Client: A phenylalanine on one target helix stands out at this site. The target is a shikimate dehydrogenase family protein from Enterobacterales, possibly just one domain.

Target: MKPMVINGSTRLYGIAGDPVAQVKTPELLNSFFQQTGINAVCVPLQVATSGFEASLRGVMQLSNLDGLVITVPHKVRACALTESLSAEALRVGAVNVLRRCEDGGWHGDMFDGTGLTVGLLRLGFVLKGQHVKQLGAGGSGVCHSVRS

Starting minibinder: MEEKEKLEEILVEFREKLKEEYAKNGSVDPDDVVRFFQIALKAPDDPRAFLEALAYVNGLLNE

Consultant: That is the target's Phe32, which faces the binder's second and third helices. All the structures and binding changes here are computed, not measured.

Client: Would E52V with N62M hurt how this binder sticks?

Consultant: Yes, it's predicted to hurt badly, leaving no reliable bound structure. The binder's Glu52 rests against target Phe111, while its Asn62 hydrogen-bonds to target Thr25 and the Lys24 backbone. Methionine cannot replace those bonds, though either mutation could be responsible.

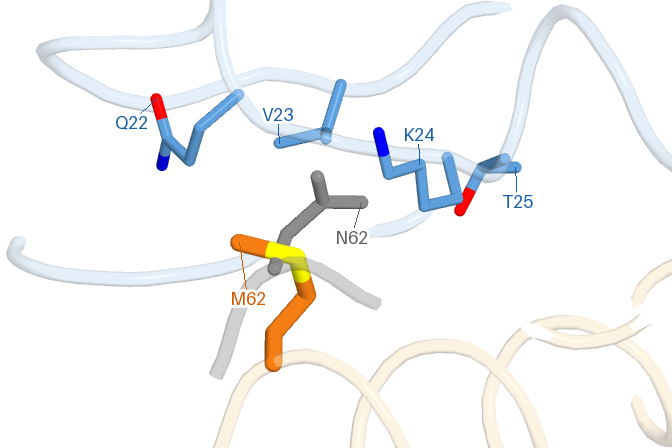
N62M near target Val23, Lys24 and Thr25, with the old side chain gray, the new one orange and target residues blue. Only one of the repeated predictions is pictured each time, with dashes for its possible hydrogen bonds; the text goes by what most predictions agree on, which may be fewer bonds.

Client: Does the binder attach better after R15T and N58D?

Consultant: No, far less well in the prediction, with no trustworthy placement. The binder's Arg15, on helix one, hydrogen-bonds to the target's Gly113 backbone, probably beyond threonine's reach. Its Asn58, on helix three, bonds to target Thr25 beside Val69, where a short, charged aspartate may fit poorly.

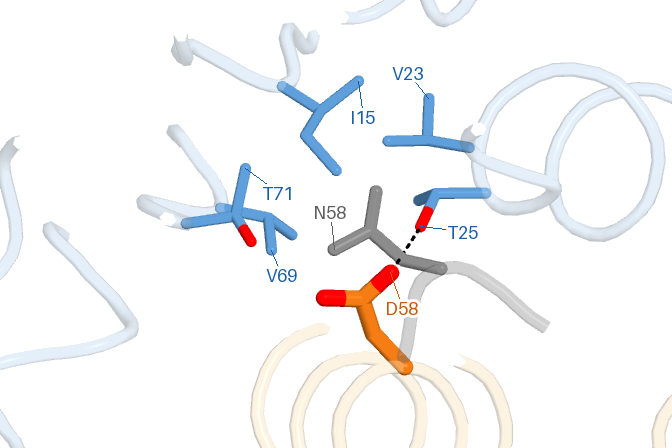
N58D beside target Thr25, Val69 and Thr71.

Client: Are R15Y, R48G, E52A and N58E together likely to make it stickier?

Consultant: No, likely much less sticky, and the binding position becomes uncertain. The mutations alter side chains touching target Gly113, Arg99, Phe111 and Thr25, respectively, so I can't single one out.

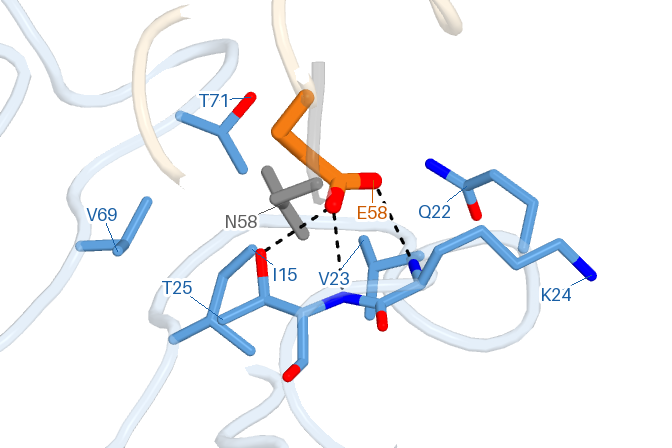
N58E near target Val23, Thr25 and Thr71.

Client: Tell me what F36Y, P44A, E52D and N58E do to affinity.

Consultant: They raise predicted affinity, and this becomes the template, the design that subsequent mutations build on. The binder shifts: its Asp52 forms a salt bridge with target Arg99, despite the nearby like-charged Asp109, and its Glu58 keeps the bond to target Thr25. Binder Arg48 leaves Arg99 for target Tyr13 and the Asp66 backbone. Binder Tyr36 only grazes target Phe111, and position 44 still makes no lasting contact. Better charge pairing may explain the gain, and N58E is evidently tolerable in this company.

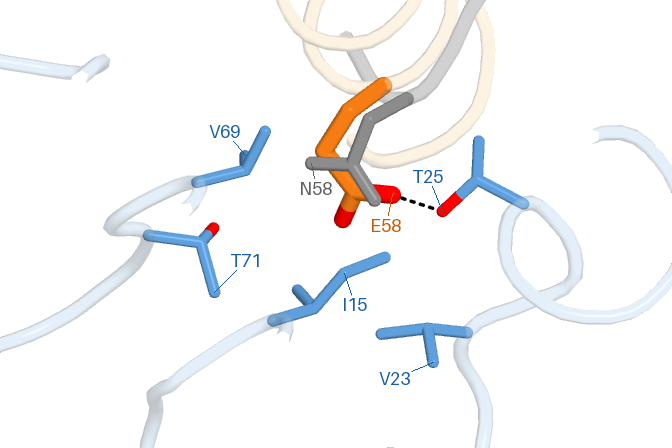
N58E among target Ile15, Thr25, Val69 and Thr71.

Client: Would adding P30Q and G59D hurt?

Consultant: No, they should help a lot, actually, and both enter the template. The binder's Gln30 leans on target Leu28, as proline did. Position 59, on helix three, goes from no stable contact to a salt bridge with target Lys75 and a hydrogen bond to Asn96. That looks like the main benefit, although this round doesn't isolate it. Binder Arg48 also returns to target Arg99, bonding through its own backbone.

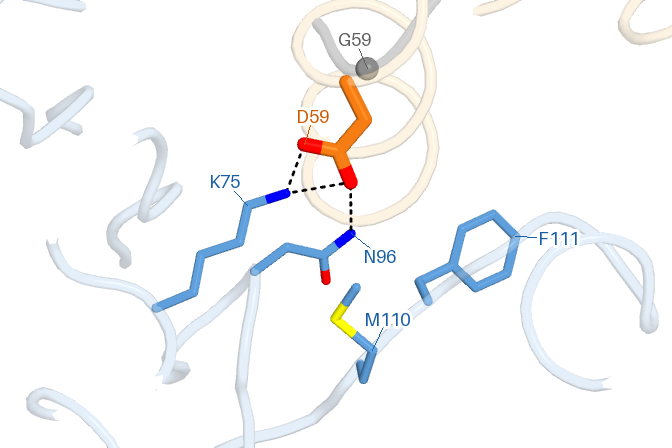
G59D beside target Lys75 and Asn96.

Client: After V33N and A49D, does it attach better?

Consultant: No, it's predicted to attach far less well, with no convincing complex. The binder's Val33 makes a greasy contact with target Leu28, which polar asparagine probably suits poorly. Its Ala49 only brushes target Arg99, and any attraction an aspartate offers there fails to rescue the pair.

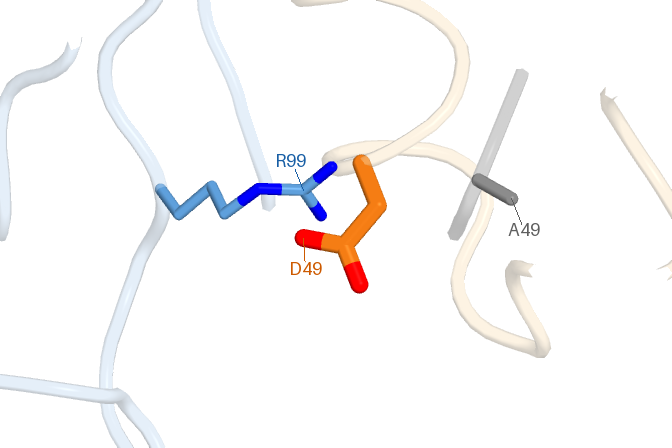
A49D near target Arg99, with the variant overlaid on the earlier design's pose.

Client: Are R15Y and R48G likely to make it stickier?

Consultant: No, likely far less sticky, without a dependable docked structure. The binder's Arg15 bonds to the target's Gly113 backbone. Its loop residue Arg48 now lies against target Tyr13 and bonds to the backbones of Asp66 and Arg100. Glycine removes that side chain and may loosen the loop too.

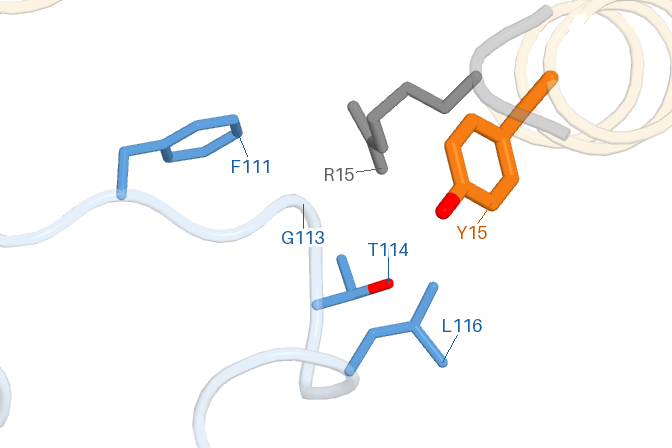
R15Y near target Phe111, Gly113 and Thr114, with the variant overlaid on the earlier design's pose.

Client: What do K19R and R48A do to affinity?

Consultant: They lower it in the model. The binder's Arg19, on helix one, reaches target Thr114, where lysine had no regular contact. But its Ala48 merely skims target Tyr13 and Arg99, and arginine's hydrogen bonds are gone. I infer that this loss outweighs the new contact.

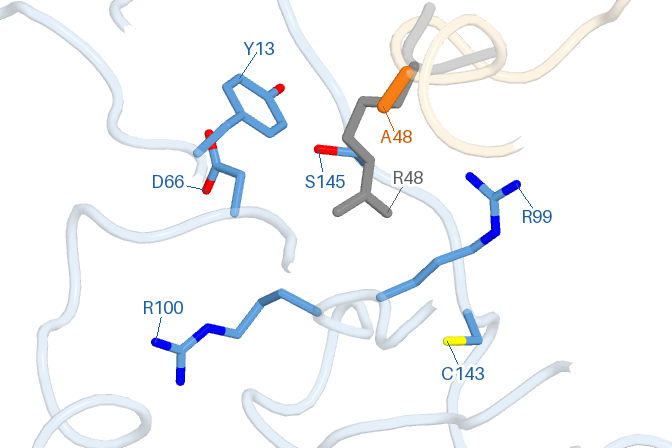
R48A near target Tyr13, Asp66, Arg99 and Arg100.

Client: Would K19R hurt when paired with A43L?

Consultant: Yes, that pair is predicted to hurt severely. The binder's Arg19 hardly reaches target Thr114, and position 43, on helix two, has no steady contact before or after. Elsewhere, binder Asp46 loses its salt bridge to target Arg99, and binder Glu58 leaves target Thr71. Bulkier leucine may disturb the binder's own packing, but the mutated residues' contacts don't explain the drop.

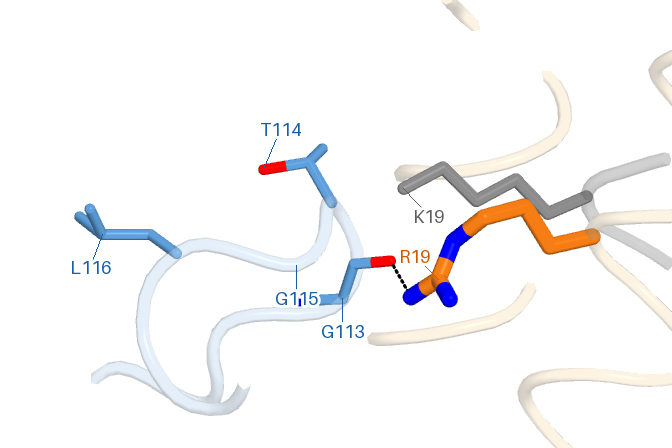
K19R near target Gly113 and Thr114.

Client: Does it attach better after K19R with N62Q?

Consultant: Yes, it's expected to attach better, and the template takes both. The contacts don't show why: binder Arg19 still only grazes target Thr114, while position 62 trades a hydrogen bond to target Thr71 for faint contact with Gln22, Val23 and Thr71. The gain does suggest that K19R's partners caused the earlier losses.

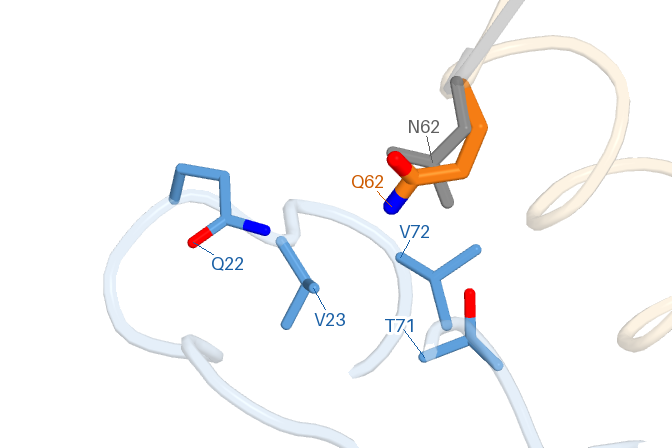
N62Q near target Gln22, Val23 and Thr71.

Client: Are R19V, A55L, Y56H and V57W likely to make it stickier?

Consultant: No, likely much less sticky, with no credible binding arrangement. Binder position 19 is peripheral, but on helix three Ala55 nestles against target Val69 and Asn96, Tyr56 against Phe111 and Gly113, and Val57 against Thr25. Leucine and tryptophan may overcrowd places that small residues fill.

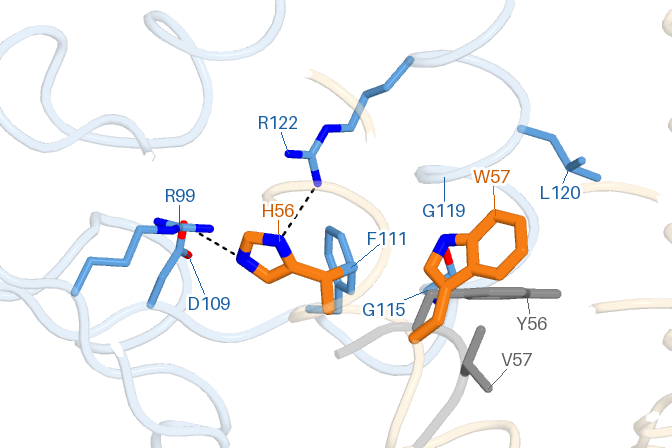
V57W and Y56H, shown with target Arg99, Asp109 and Phe111.

Client: Tell me what V33A and Y56V do to affinity.

Consultant: They lower the computed affinity. The binder's Ala33 still meets target Leu28, with less side chain to offer. Its Val56 scarcely reaches target Phe111 and loses Gly113, both of which the tyrosine covered. Reduced coverage is the likely cause.

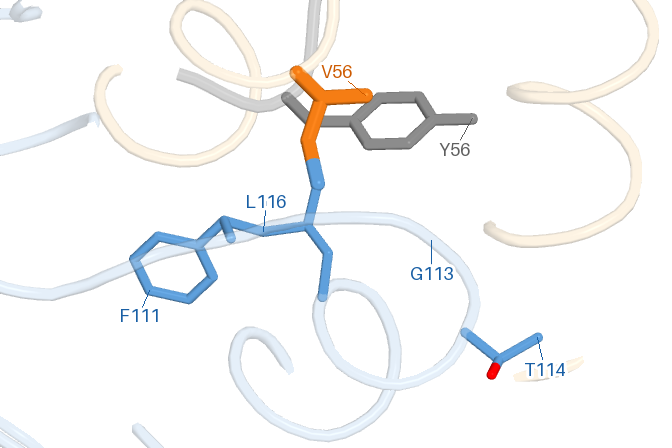
Y56V near target Phe111 and Gly113.

Client: Would F50A and D52A hurt?

Consultant: Yes, they're predicted to hurt greatly. The binder's Phe50 fills a hydrophobic patch of target Tyr13, Leu29, Phe32 and Phe33, and alanine retains only Phe32. Binder Ala52 still touches target Phe111 but cannot pair with Arg99. The binder shifts, and its Gln30 and Val33 come off target Leu28.

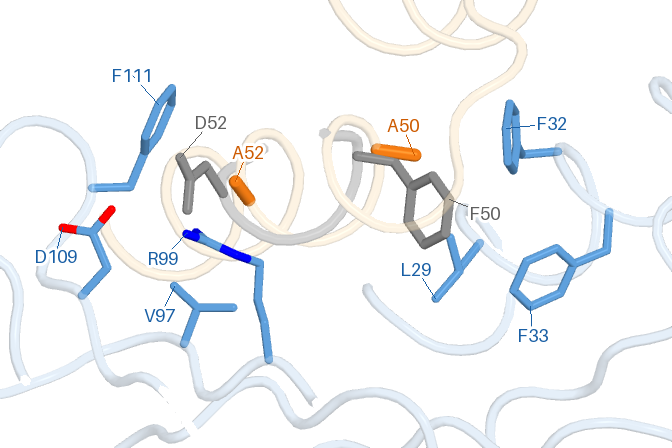
F50A and D52A with target Leu29, Phe32, Phe33, Arg99 and Phe111.

Client: Does it attach better after Q38I and R48A?

Consultant: No, far less well by prediction, and its placement is unresolved. Alanine again removes the binder side chain that reaches target Tyr13, Asp66 and Arg100. The binder's Gln38 lies against target Phe32, and making it greasier doesn't compensate; isoleucine's branching may even add to the damage.

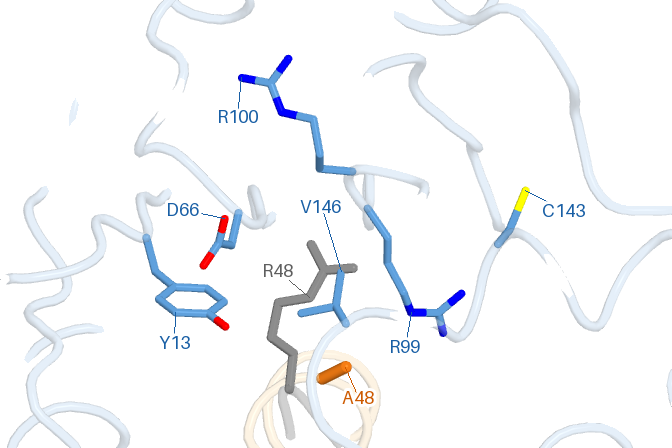
R48A beside target Tyr13, Asp66 and Arg100.

Client: Are F37L and F50A likely to make it stickier?

Consultant: No, likely far less sticky. The binder's Phe37, on helix two, spans target Leu28, Leu29 and Phe32. Both replacements keep only Phe32, the binder shifts, and its Asp46 loses the salt bridge to target Arg99. Smaller side chains apparently leave this patch underfilled.

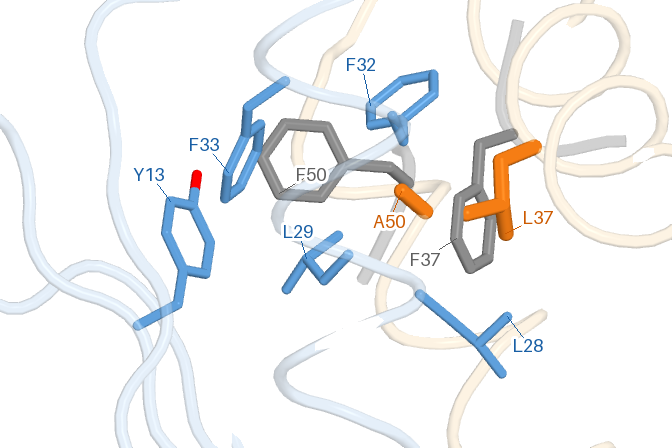
F37L and F50A with target Tyr13, Leu28, Leu29, Phe32 and Phe33.

Client: What do E8I and K24E do to affinity?

Consultant: They lower predicted affinity sharply, leaving no reliable complex. Both are on the binder's first helix, and neither original residue steadily touches the target, so contacts offer no explanation. Altered folding or overall charge is only a guess.

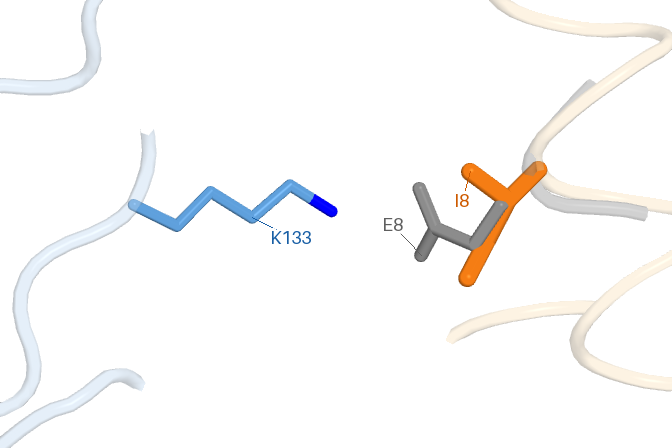
E8I and target Lys133, with the variant overlaid on the earlier design's pose.

Client: Which design comes out best?

Consultant: The template carrying K19R, P30Q, F36Y, P44A, E52D, N58E, G59D and N62Q. It is predicted to bind far better than the start, with a confidently modelled interface.

Final sequence: MEEKEKLEEILVEFREKLREEYAKNGSVDQDDVVRYFQIALKAADDPRAFLDALAYVEDLLQE

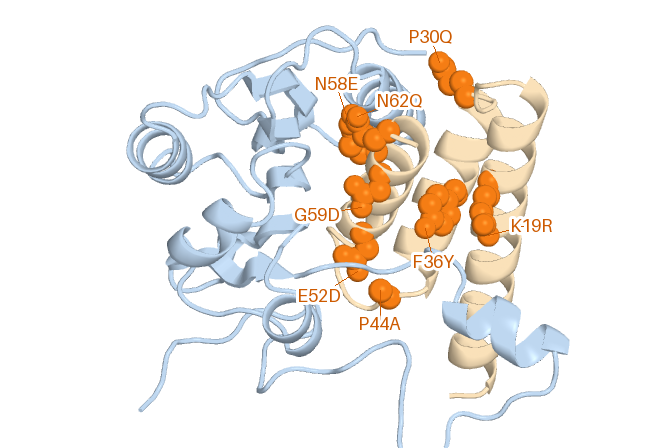
The whole final complex, with the target pale blue, the binder pale orange and side chains that differ from the start as orange spheres.

Client: So what does this target want from a binder?

Consultant: The predictions favor a well-filled hydrophobic center. Binder Phe37 and Phe50 cover the patch around target Leu29 and Phe32, supported by nonpolar Val33, Val34, Leu51 and Leu54. Binder Tyr56 and Arg15 cover target Phe111 and Gly113, while positions 55 and 57 appear to suit small residues.

Around that center, they favor matched polar groups: binder Asp46 and Asp52 for target Arg99, Asp59 for Lys75 and Asn96, and Glu58 for Thr25. Binder Arg48 seems worth keeping for its backbone bonds to the target, despite the positive charge nearby.

They disfavor shrinking the aromatics, trimming either of those binder arginines, crowding helix three, or assuming that positions outside the interface are free to change. Since the mutations come in groups, each single-position preference remains an inference.